# Mutations at the interface between a nanobody and a response regulatory domain

The target is a response regulatory domain-containing protein from unclassified Betaproteobacteria: MATNILVVDDNPDLGLTLKLALELEGYAAEIATTGTEALARQRQNPAHVVITDIFMPDSDGFELIGTVKREFPATRIIVMSGGGQKLKRDYLSSAELMGVDATLQKPFEIGDLLKVLKSF

The starting binder is a nanobody (VHH): EVQLVESGGGLVQAGESLRLSCAASGSISSFYFVGWYRQPPGKQREGVAAIYSSGDIYYAESVKGRFAISKANAKNTVYLQMNSLRPEDTAVYYCKVIEGRDIYWGQGTQVTVSS

Backbone model:
């Protein structure tokens, strides 16, 4: 049974790129572009891994992370974030106290994501 | 534009308590994140405690059970109650907030815990 992954990002091109790359590596991947859609999908078919951006226009990424951790304690969470050069760590460090399973600074190589996934 | 001013630091003996305050120049009810970080001498800044917009509160393992973060929205102030202080808690303590997509830091307040 393939590990299923939910990718949450408001940029549909990034989501599709990640989905295709993950599928080539044998994962099942789905995309959500809002936190509301992500939570609905997660409740319907719980993913093994949720990969989410912190900042999305219609959603609070911290609220999504908190809800997934409470309702789906077995689901692994990878947080990704872009932003300004120096500020990228500051955004990710805000998520790290929640005890997420990994953080990735955009832009990242698909290989970096795959290393994290294989470490689970 | 948010300005943050920490206060309440000082020199204390091990086992004592301090309460840090972080006064914000904006409405803290709209912040996505409010948190305390610290930088021990010669070390990197590390997270201590945070309140997320979800209402969830998280602590670094090293301070769980001793520190408590809170906020008073009516006073636009974030607090860190630090009990049972240890020499290893010695650091400059900073508050951090995220409002919208912007990150704001205070200037820091020194906490020194002597044995």
């Amino acid at each position: 049974m393939a590990t299923n992954i939910l990718v949450v990002d408001d940029n549909p091109d990034l989501g599709l790129t990640l989905k295709l790359a993950l599928e080539l590596e044998g994962y099942a991947a789905e995309i959500a572009t809002t936190g509301t859609e992500a939570l609905a999908r997660q409740r319907q078919n719980p993913a093994h891994v949720v990969i989410t951006d912190i900042f999305m226009p219609d959603s609070d990424g911290f609220e999504l992370i908190g809800t997934v951790k409470r309702e789906f304690p077995a689901t692994r969470i990878i947080v990704m974030s872009g932003g300004g050069q120096k500020l990228k760590r500051d955004y990710l460090s805000s998520a790290e106290l929640m005890g997420v399973d990994a953080t990735l600074q955009k832009p990242f190589e698909i290989g970096d994501l795959l290393k994290v996934l294989k470490s689970f | 534009e948010v300005q943050l001013v920490e206060s309440g630091g000082g020199l204390v003996q091990a086992g004592e308590s301090l309460r840090l305050s972080c006064a914000a120049s904006g409405s803290i009810s709209s912040f996505y994140f409010v948190g305390w970080y610290r930088q021990p001498p010669g070390k990197q800044r590390e997270g201590v405690a945070a309140i997320y917009s979800s209402g969830d509160i998280y602590y670094a393992e090293s301070v769980k059970g001793r520190f408590a973060i809170s906020k008073a929205n009516a006073k636009n102030t974030v607090y860190l109650q630090m009990n049972s202080l240890r020499p290893e808690d010695t650091a400059v303590y900073y508050c951090k907030v995220i409002e919208g997509r912007d990150i704001y830091w205070g200037q820091g307040t020194q906490v020194t815990v002597s044995s």

The site is mostly helical. It combines the target's nonpolar and aromatic Phe62, Tyr91, Leu97 and Met98 with its polar or charged Glu63, Arg70, Asp90, Ser93 and Ser94, while loops contribute Phe55 and Asp60. Numbering is sequential along each chain and follows no antibody scheme. All structures and binding outcomes are computed predictions, not measurements.

## Ala50 to Val

The first mutation enlarges Ala50, in the binder's CDR2 loop, which grazes target Leu97. The mutant ranks far worse than the start and cannot be placed reliably on the target. There may be too little room for a branched side chain.

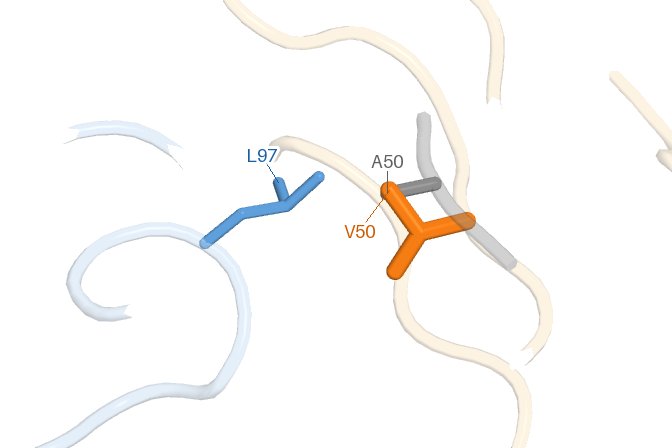
Ala50 to Val beside target Leu97, with the old side chain gray, the new one orange and the target's residues blue. In every panel, a dashed line is a polar contact in that particular model; the text goes by what most predictions agree on, which may be fewer bonds.

## Phe33 to Leu, Ser53 to Arg, Ser54 to Thr and Tyr58 to Phe

Binder Phe33 rests against target Ser94, Ser53 hydrogen-bonds to target Asp60, Ser54 meets target Glu63, and Tyr58 covers target Leu97 and Met98. Changing all four is predicted to impair binding greatly. No dependable complex emerges, and no single mutation can be blamed.

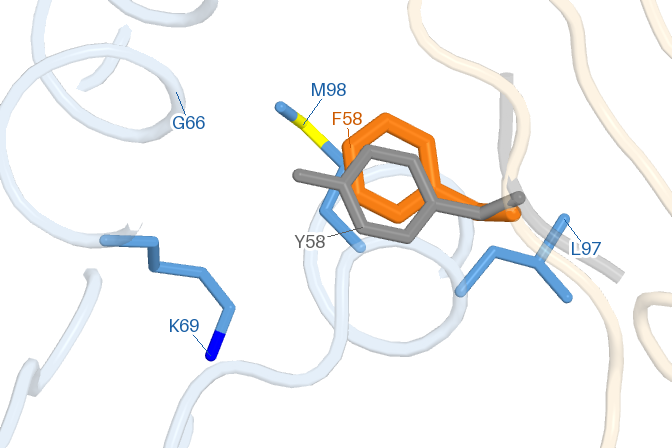
Tyr58 to Phe near target Lys69, Leu97 and Met98.

## Phe33 to Asn and Gly100 to Trp

This mutant replaces Phe33, beside target Ser94, and Gly100, which skims target Phe55. Its rank is essentially unchanged, and it is not kept. Asn33 hydrogen-bonds to target Asp60 and Trp100 lies against target Met56 and Pro57, but losses elsewhere, including binder Tyr32's contact with target Phe62, may offset these gains.

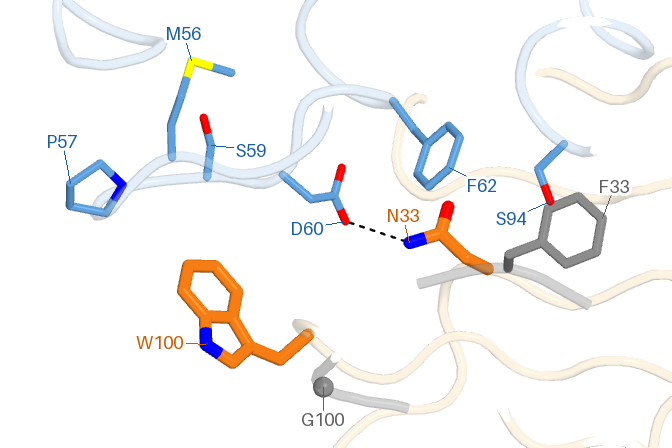
Phe33 to Asn and Gly100 to Trp near target Met56, Pro57, Asp60 and Phe62.

## Ile98 to Val and Arg101 to Lys

Both CDR3 residues contact target Phe55, and Ile98 also reaches target Phe62. The mutant ranks worse. Its placement is uncertain, though the smaller side chains plausibly cover these rings less well.

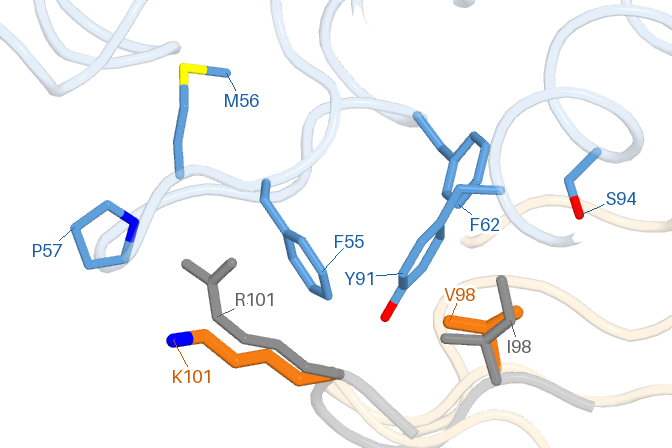
Ile98 to Val and Arg101 to Lys near target Phe55, Phe62 and Tyr91.

## Asp56 to Asn

Binder Asp56 forms a salt bridge with target Arg70. Substituting the amide is predicted to impair binding and leaves no reliable pose. Because asparagine is similar in size but neutral, the charge is probably what matters.

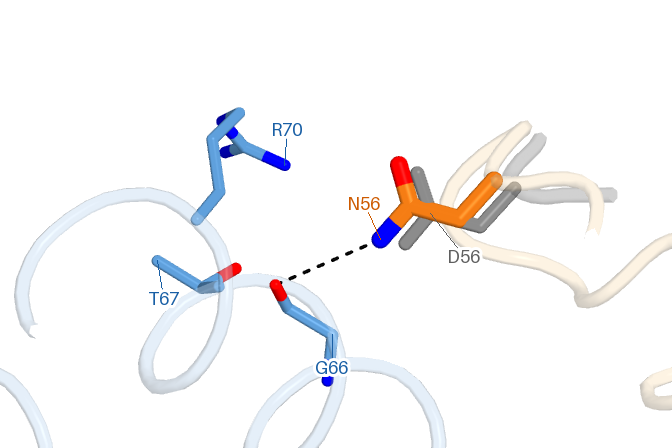
Asp56 to Asn near target Gly66, Thr67 and Arg70.

## Tyr32 to Asp, Ser53 to Leu, Tyr58 to Ile and Lys96 to Arg

Binder Lys96 hydrogen-bonds to target Asp90, Ser93 and Ser94, while the other three residues meet target Asp60, Phe62, Leu97 and Met98. The combination ranks far worse. Disturbing the lysine's network could contribute, but there is no trustworthy complex to show it.

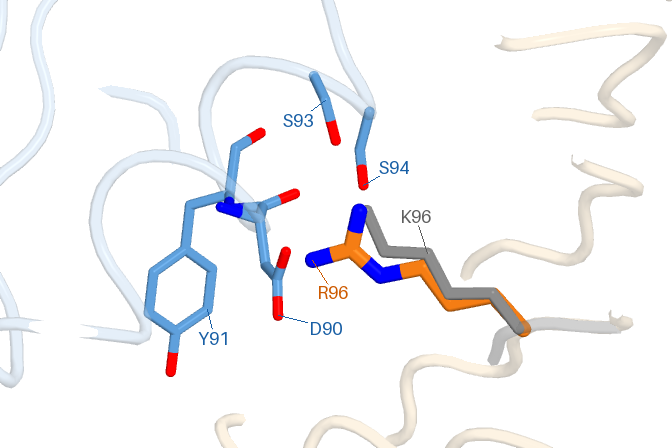
Lys96 to Arg, overlaid on the earlier design's pose, near target Asp90, Tyr91, Ser93 and Ser94.

## Asp56 to Gln and Tyr58 to Trp

Asp56 pairs with target Arg70, and Tyr58 lies over target Leu97 and Met98. Predicted binding falls sharply when both change. The pose is unresolved; the lost charge, the bulkier ring or both may be responsible.

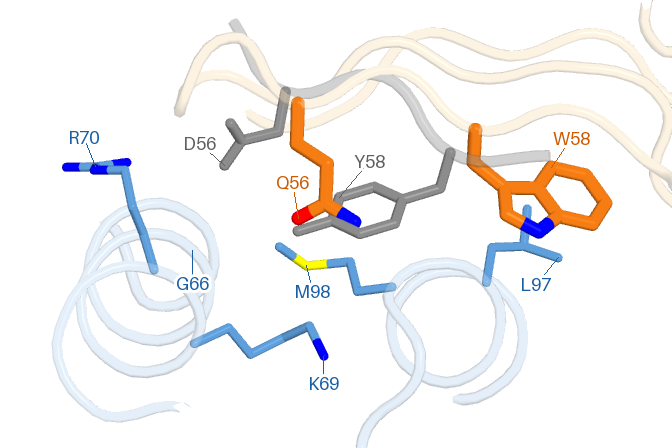
Asp56 to Gln and Tyr58 to Trp near target Arg70, Leu97 and Met98.

## Ser53 to Arg

Binder Ser53, which hydrogen-bonds to target Asp60, now changes alone. The mutant ranks better and replaces the start as the best design so far. Arginine makes a salt bridge with the same aspartate, suggesting that this spot rewards a complementary charge. The earlier mutant containing Arg53 therefore probably suffers from its accompanying mutations.

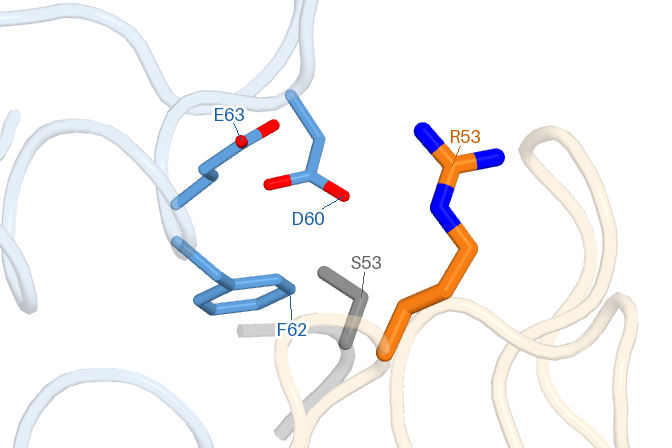
Ser53 to Arg near target Asp60, Phe62 and Glu63.

## Tyr32 to Phe, Ala50 to Gln, Tyr52 to Glu and Asp102 to Tyr

Binder Tyr32 and Tyr52 both lean on target Phe62, whereas Ala50 and Asp102 only brush target Leu97 and Tyr91, respectively. Together the mutations are predicted to impair binding severely. No pose is convincing, but a charge at 52 beside nonpolar surface and crowding at 50 are plausible causes.

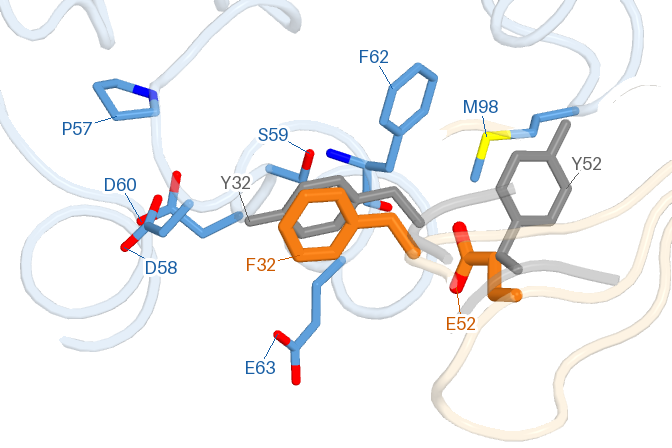
Tyr52 to Glu and Tyr32 to Phe near target Asp60, Phe62, Glu63 and Met98.

## Tyr52 to Ile and Ile103 to Val

Tyr52 contacts target Phe62 and Met98 and hydrogen-bonds to the backbone of target Ser94; Ile103 sits against target Leu87, Asp90 and Tyr91. This pair ranks far better and is carried forward.

Ile52 gives up the hydrogen bond but keeps both nonpolar partners and adds target Glu63, while Val103 retains target Asp90 and Tyr91. Binder Phe33 now reaches target Phe62, and the Arg53 backbone bonds to target Glu63. A compact hydrophobic residue may let CDR2 settle closer, although the two mutations' effects are not separated.

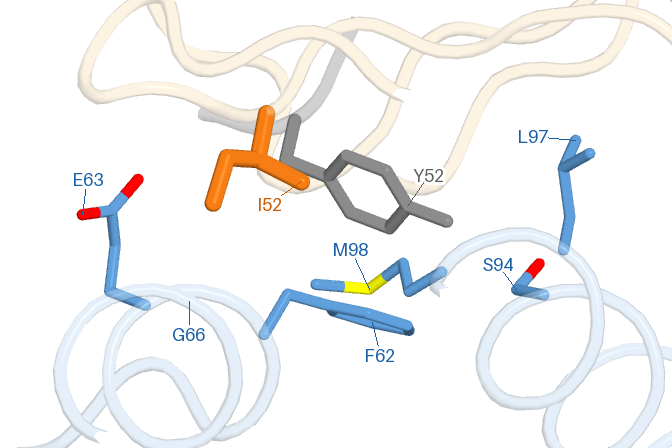
Tyr52 to Ile near target Phe62, Glu63, Ser94 and Met98.

## Ile52 to His

The new Ile52 nestles among target Phe62, Glu63 and Met98. With histidine there, the design ranks far worse. It gains a hydrogen bond to target Asp60 but loses target Met98, and binder Tyr37 loses contacts along the helix bearing target Ser93. A polar ring seems a poor substitute for aliphatic packing here.

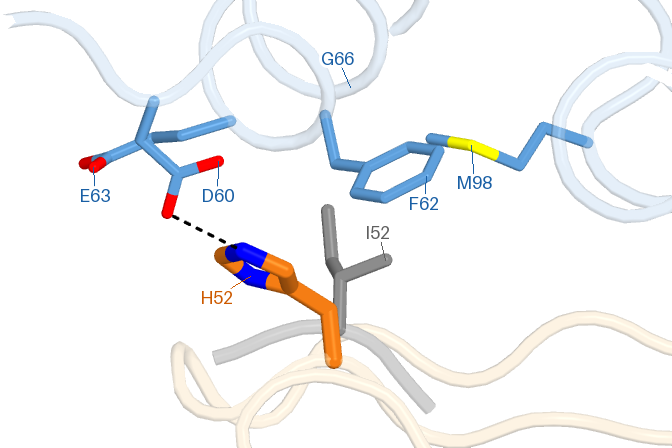
Ile52 to His near target Asp60, Phe62, Glu63 and Met98.

## Arg53 to Gln and Ser54 to Gly

Arg53 pairs with target Asp60, and both binder residues hydrogen-bond to target Glu63. Replacing them is predicted to impair binding greatly. Gln53 scarcely reaches the aspartate and Gly54 makes no lasting contact, so the loop appears to lose its hold on this acidic patch.

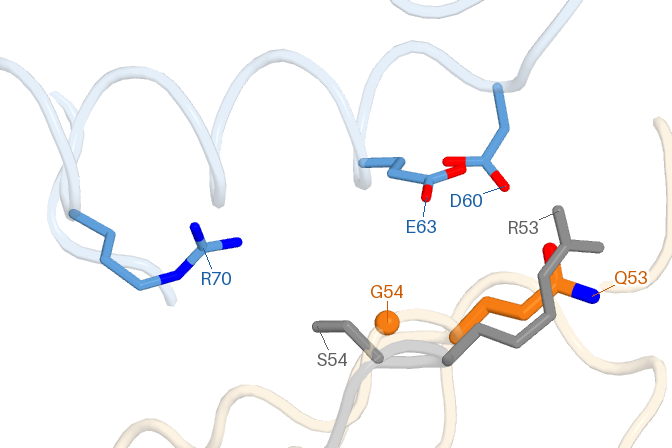
Arg53 to Gln and Ser54 to Gly near target Asp60, Glu63 and Arg70.

## Glu99 to Lys

Binder Glu99 has no consistent partner on the target. Reversing its charge leaves the rank about the same, and glutamate stays. Lysine finds no partner either, which likely explains the indifference.

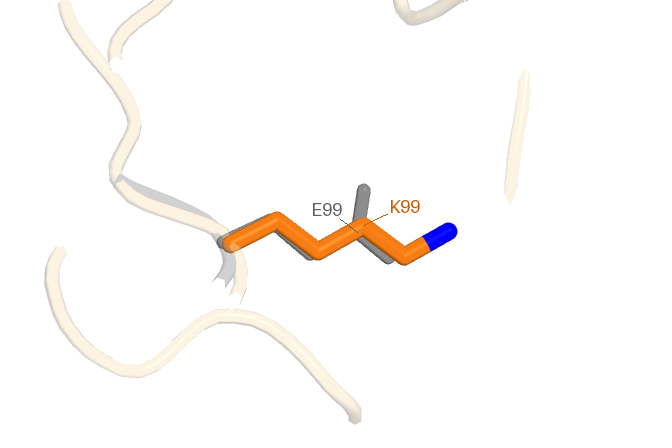
Glu99 to Lys, with no target residue close enough to draw.

## Ser30 to Thr, Tyr32 to Ser, Ile57 to Thr and Gly100 to Lys

Tyr32 rests on target Asp60 and Phe62, Gly100 grazes target Phe55, and binder Ser30 and Ile57 make no sustained contact. The set is predicted to improve binding, and all four mutations enter the best design so far. Ser32 and Lys100 touch the target only lightly and neither threonine engages it, so the contacts do not explain the gain.

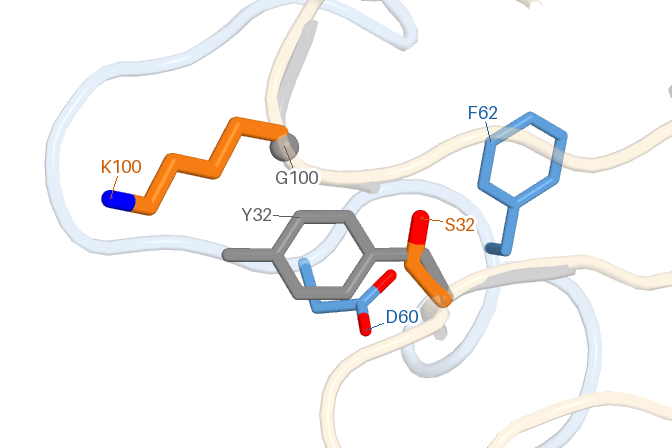
Tyr32 to Ser and Gly100 to Lys, with target Asp60 and Phe62.

## Ser54 to Ile, Ile98 to Leu, Lys100 to Tyr and Val103 to Thr

Ser54 hydrogen-bonds to target Glu63. In CDR3, Ile98 meets target Phe62 and Tyr91, Lys100 skims target Phe55, and Val103 contacts target Leu87, Asp90 and Tyr91. The mutant ranks worse. Ile54 loses the hydrogen bonds to the glutamate, and Thr103 bonds to target Asp90 but leaves its other partners. These losses may outweigh the new polar contacts.

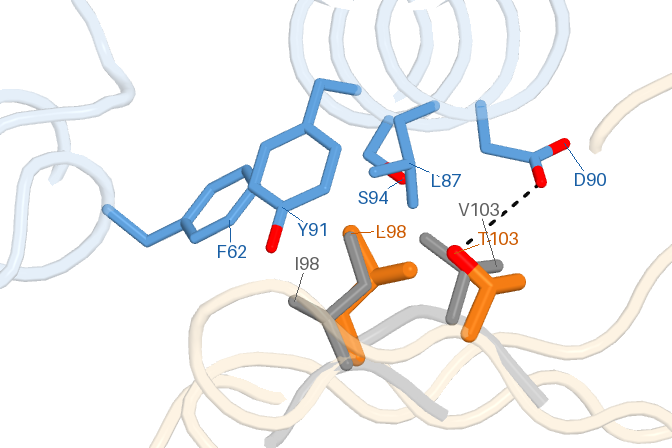
Ile98 to Leu and Val103 to Thr near target Phe62, Leu87, Asp90 and Tyr91.

## Tyr58 to Phe

Binder Tyr58 now lies against target Lys69 and Met98. Removing its hydroxyl makes little difference to predicted binding, and tyrosine is retained. Phenylalanine keeps both contacts, suggesting that the ring does the work.

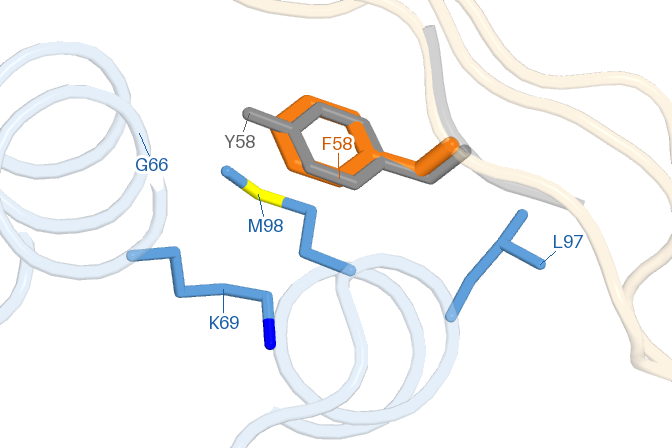
Tyr58 to Phe near target Gly66, Lys69, Leu97 and Met98.

## Ser32 to Gly

Binder Ser32 makes only glancing contact with target Asp60 and Phe62. The mutant ranks about level and is not adopted. Glycine brushes the same residues, so the serine side chain probably contributes little.

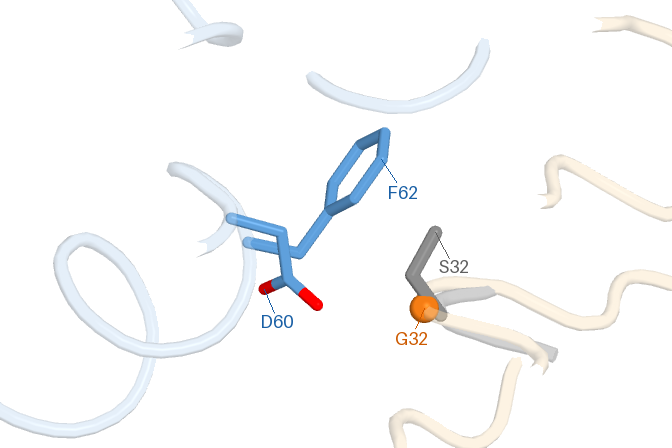
Ser32 to Gly near target Asp60 and Phe62.

## Ile52 to Thr, Arg53 to Thr, Tyr58 to Phe and Arg101 to Pro

Ile52 contacts target Phe62, Glu63 and Met98, Arg53 pairs with target Asp60, Tyr58 meets target Lys69 and Met98, and Arg101 engages target Phe55 and Tyr91. These mutations are predicted to impair binding. Phe58 and Pro101 preserve their predecessors' contacts, making the lost nonpolar packing at 52 and the lost salt bridge at 53 the likelier causes.

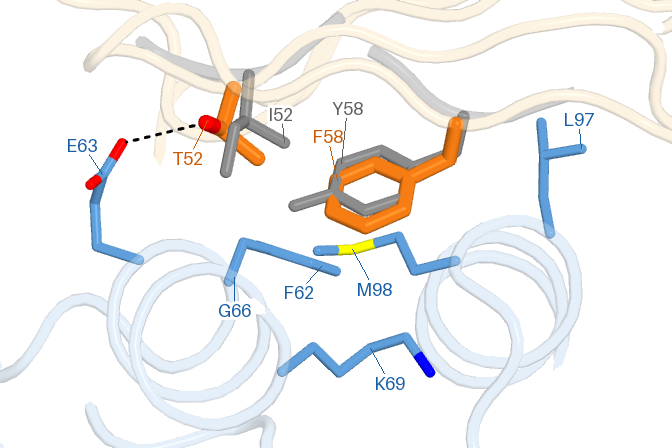
Ile52 to Thr and Tyr58 to Phe near target Phe62, Glu63, Lys69 and Met98.

## Ala50 to Ser, Arg53 to Trp, Asp56 to Glu and Arg101 to Lys

Ala50 abuts target Leu97, and Arg101 meets target Phe55 and Tyr91; binder Arg53 and Asp56 form salt bridges with target Asp60 and Arg70, respectively. This mutant ranks worse. Of those interactions only the bridge to target Asp60 disappears, which points to Trp53 without isolating it.

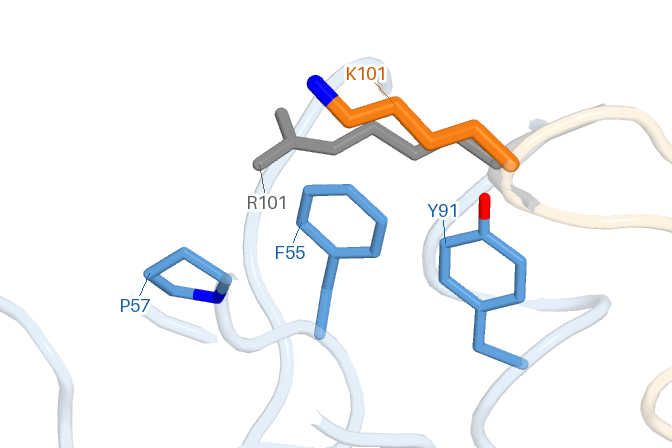
Arg101 to Lys near target Phe55, Pro57 and Tyr91.

## The resulting design and what the predictions favor

The best design overall carries Ser30 to Thr, Tyr32 to Ser, Tyr52 to Ile, Ser53 to Arg, Ile57 to Thr, Gly100 to Lys and Ile103 to Val. It ranks far better than the start, and its interface is modeled with confidence.

Its sequence is: EVQLVESGGGLVQAGESLRLSCAASGSISTFSFVGWYRQPPGKQREGVAAIIRSGDTYYAESVKGRFAISKANAKNTVYLQMNSLRPEDTAVYYCKVIEKRDVYWGQGTQVTVSS

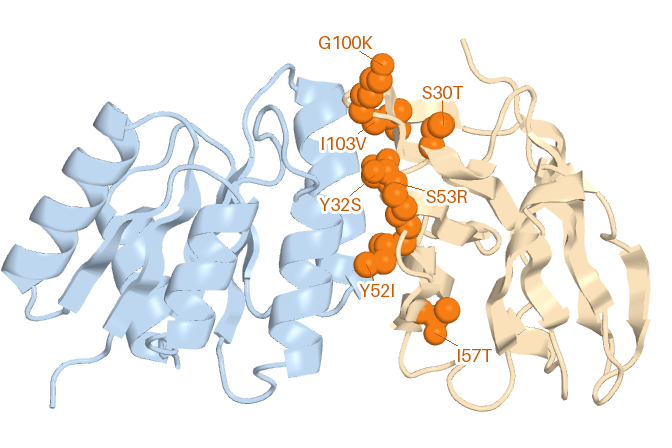
The whole final complex, with the target pale blue, the binder pale orange and the side chains that differ from the start as orange spheres.

The predictions favor a CDR2 that matches both the target's charges and its nonpolar surface. That means a compact aliphatic residue at 52 against target Phe62 and Met98, arginine at 53 for target Asp60, and an acid at 56 for target Arg70. Alanine suits 50, either tyrosine or phenylalanine suits 58, and a small hydrogen-bonding residue probably suits 54, facing target Glu63.

Elsewhere the evidence comes from modeled contacts and combined mutations. Binder Phe33, Ile98 and Val103 provide nonpolar cover around target Phe62 and Tyr91, Arg101 lies against target Phe55, and Lys96 bonds to target Asp90, Ser93 and Ser94, supported by framework Tyr37 and Trp105. Binder positions 32 and 99 appear more permissive. The predictions argue against added bulk at 50, polar or charged replacements for Ile52, and neutralizing 53 or 56, even when a new hydrogen bond appears in exchange.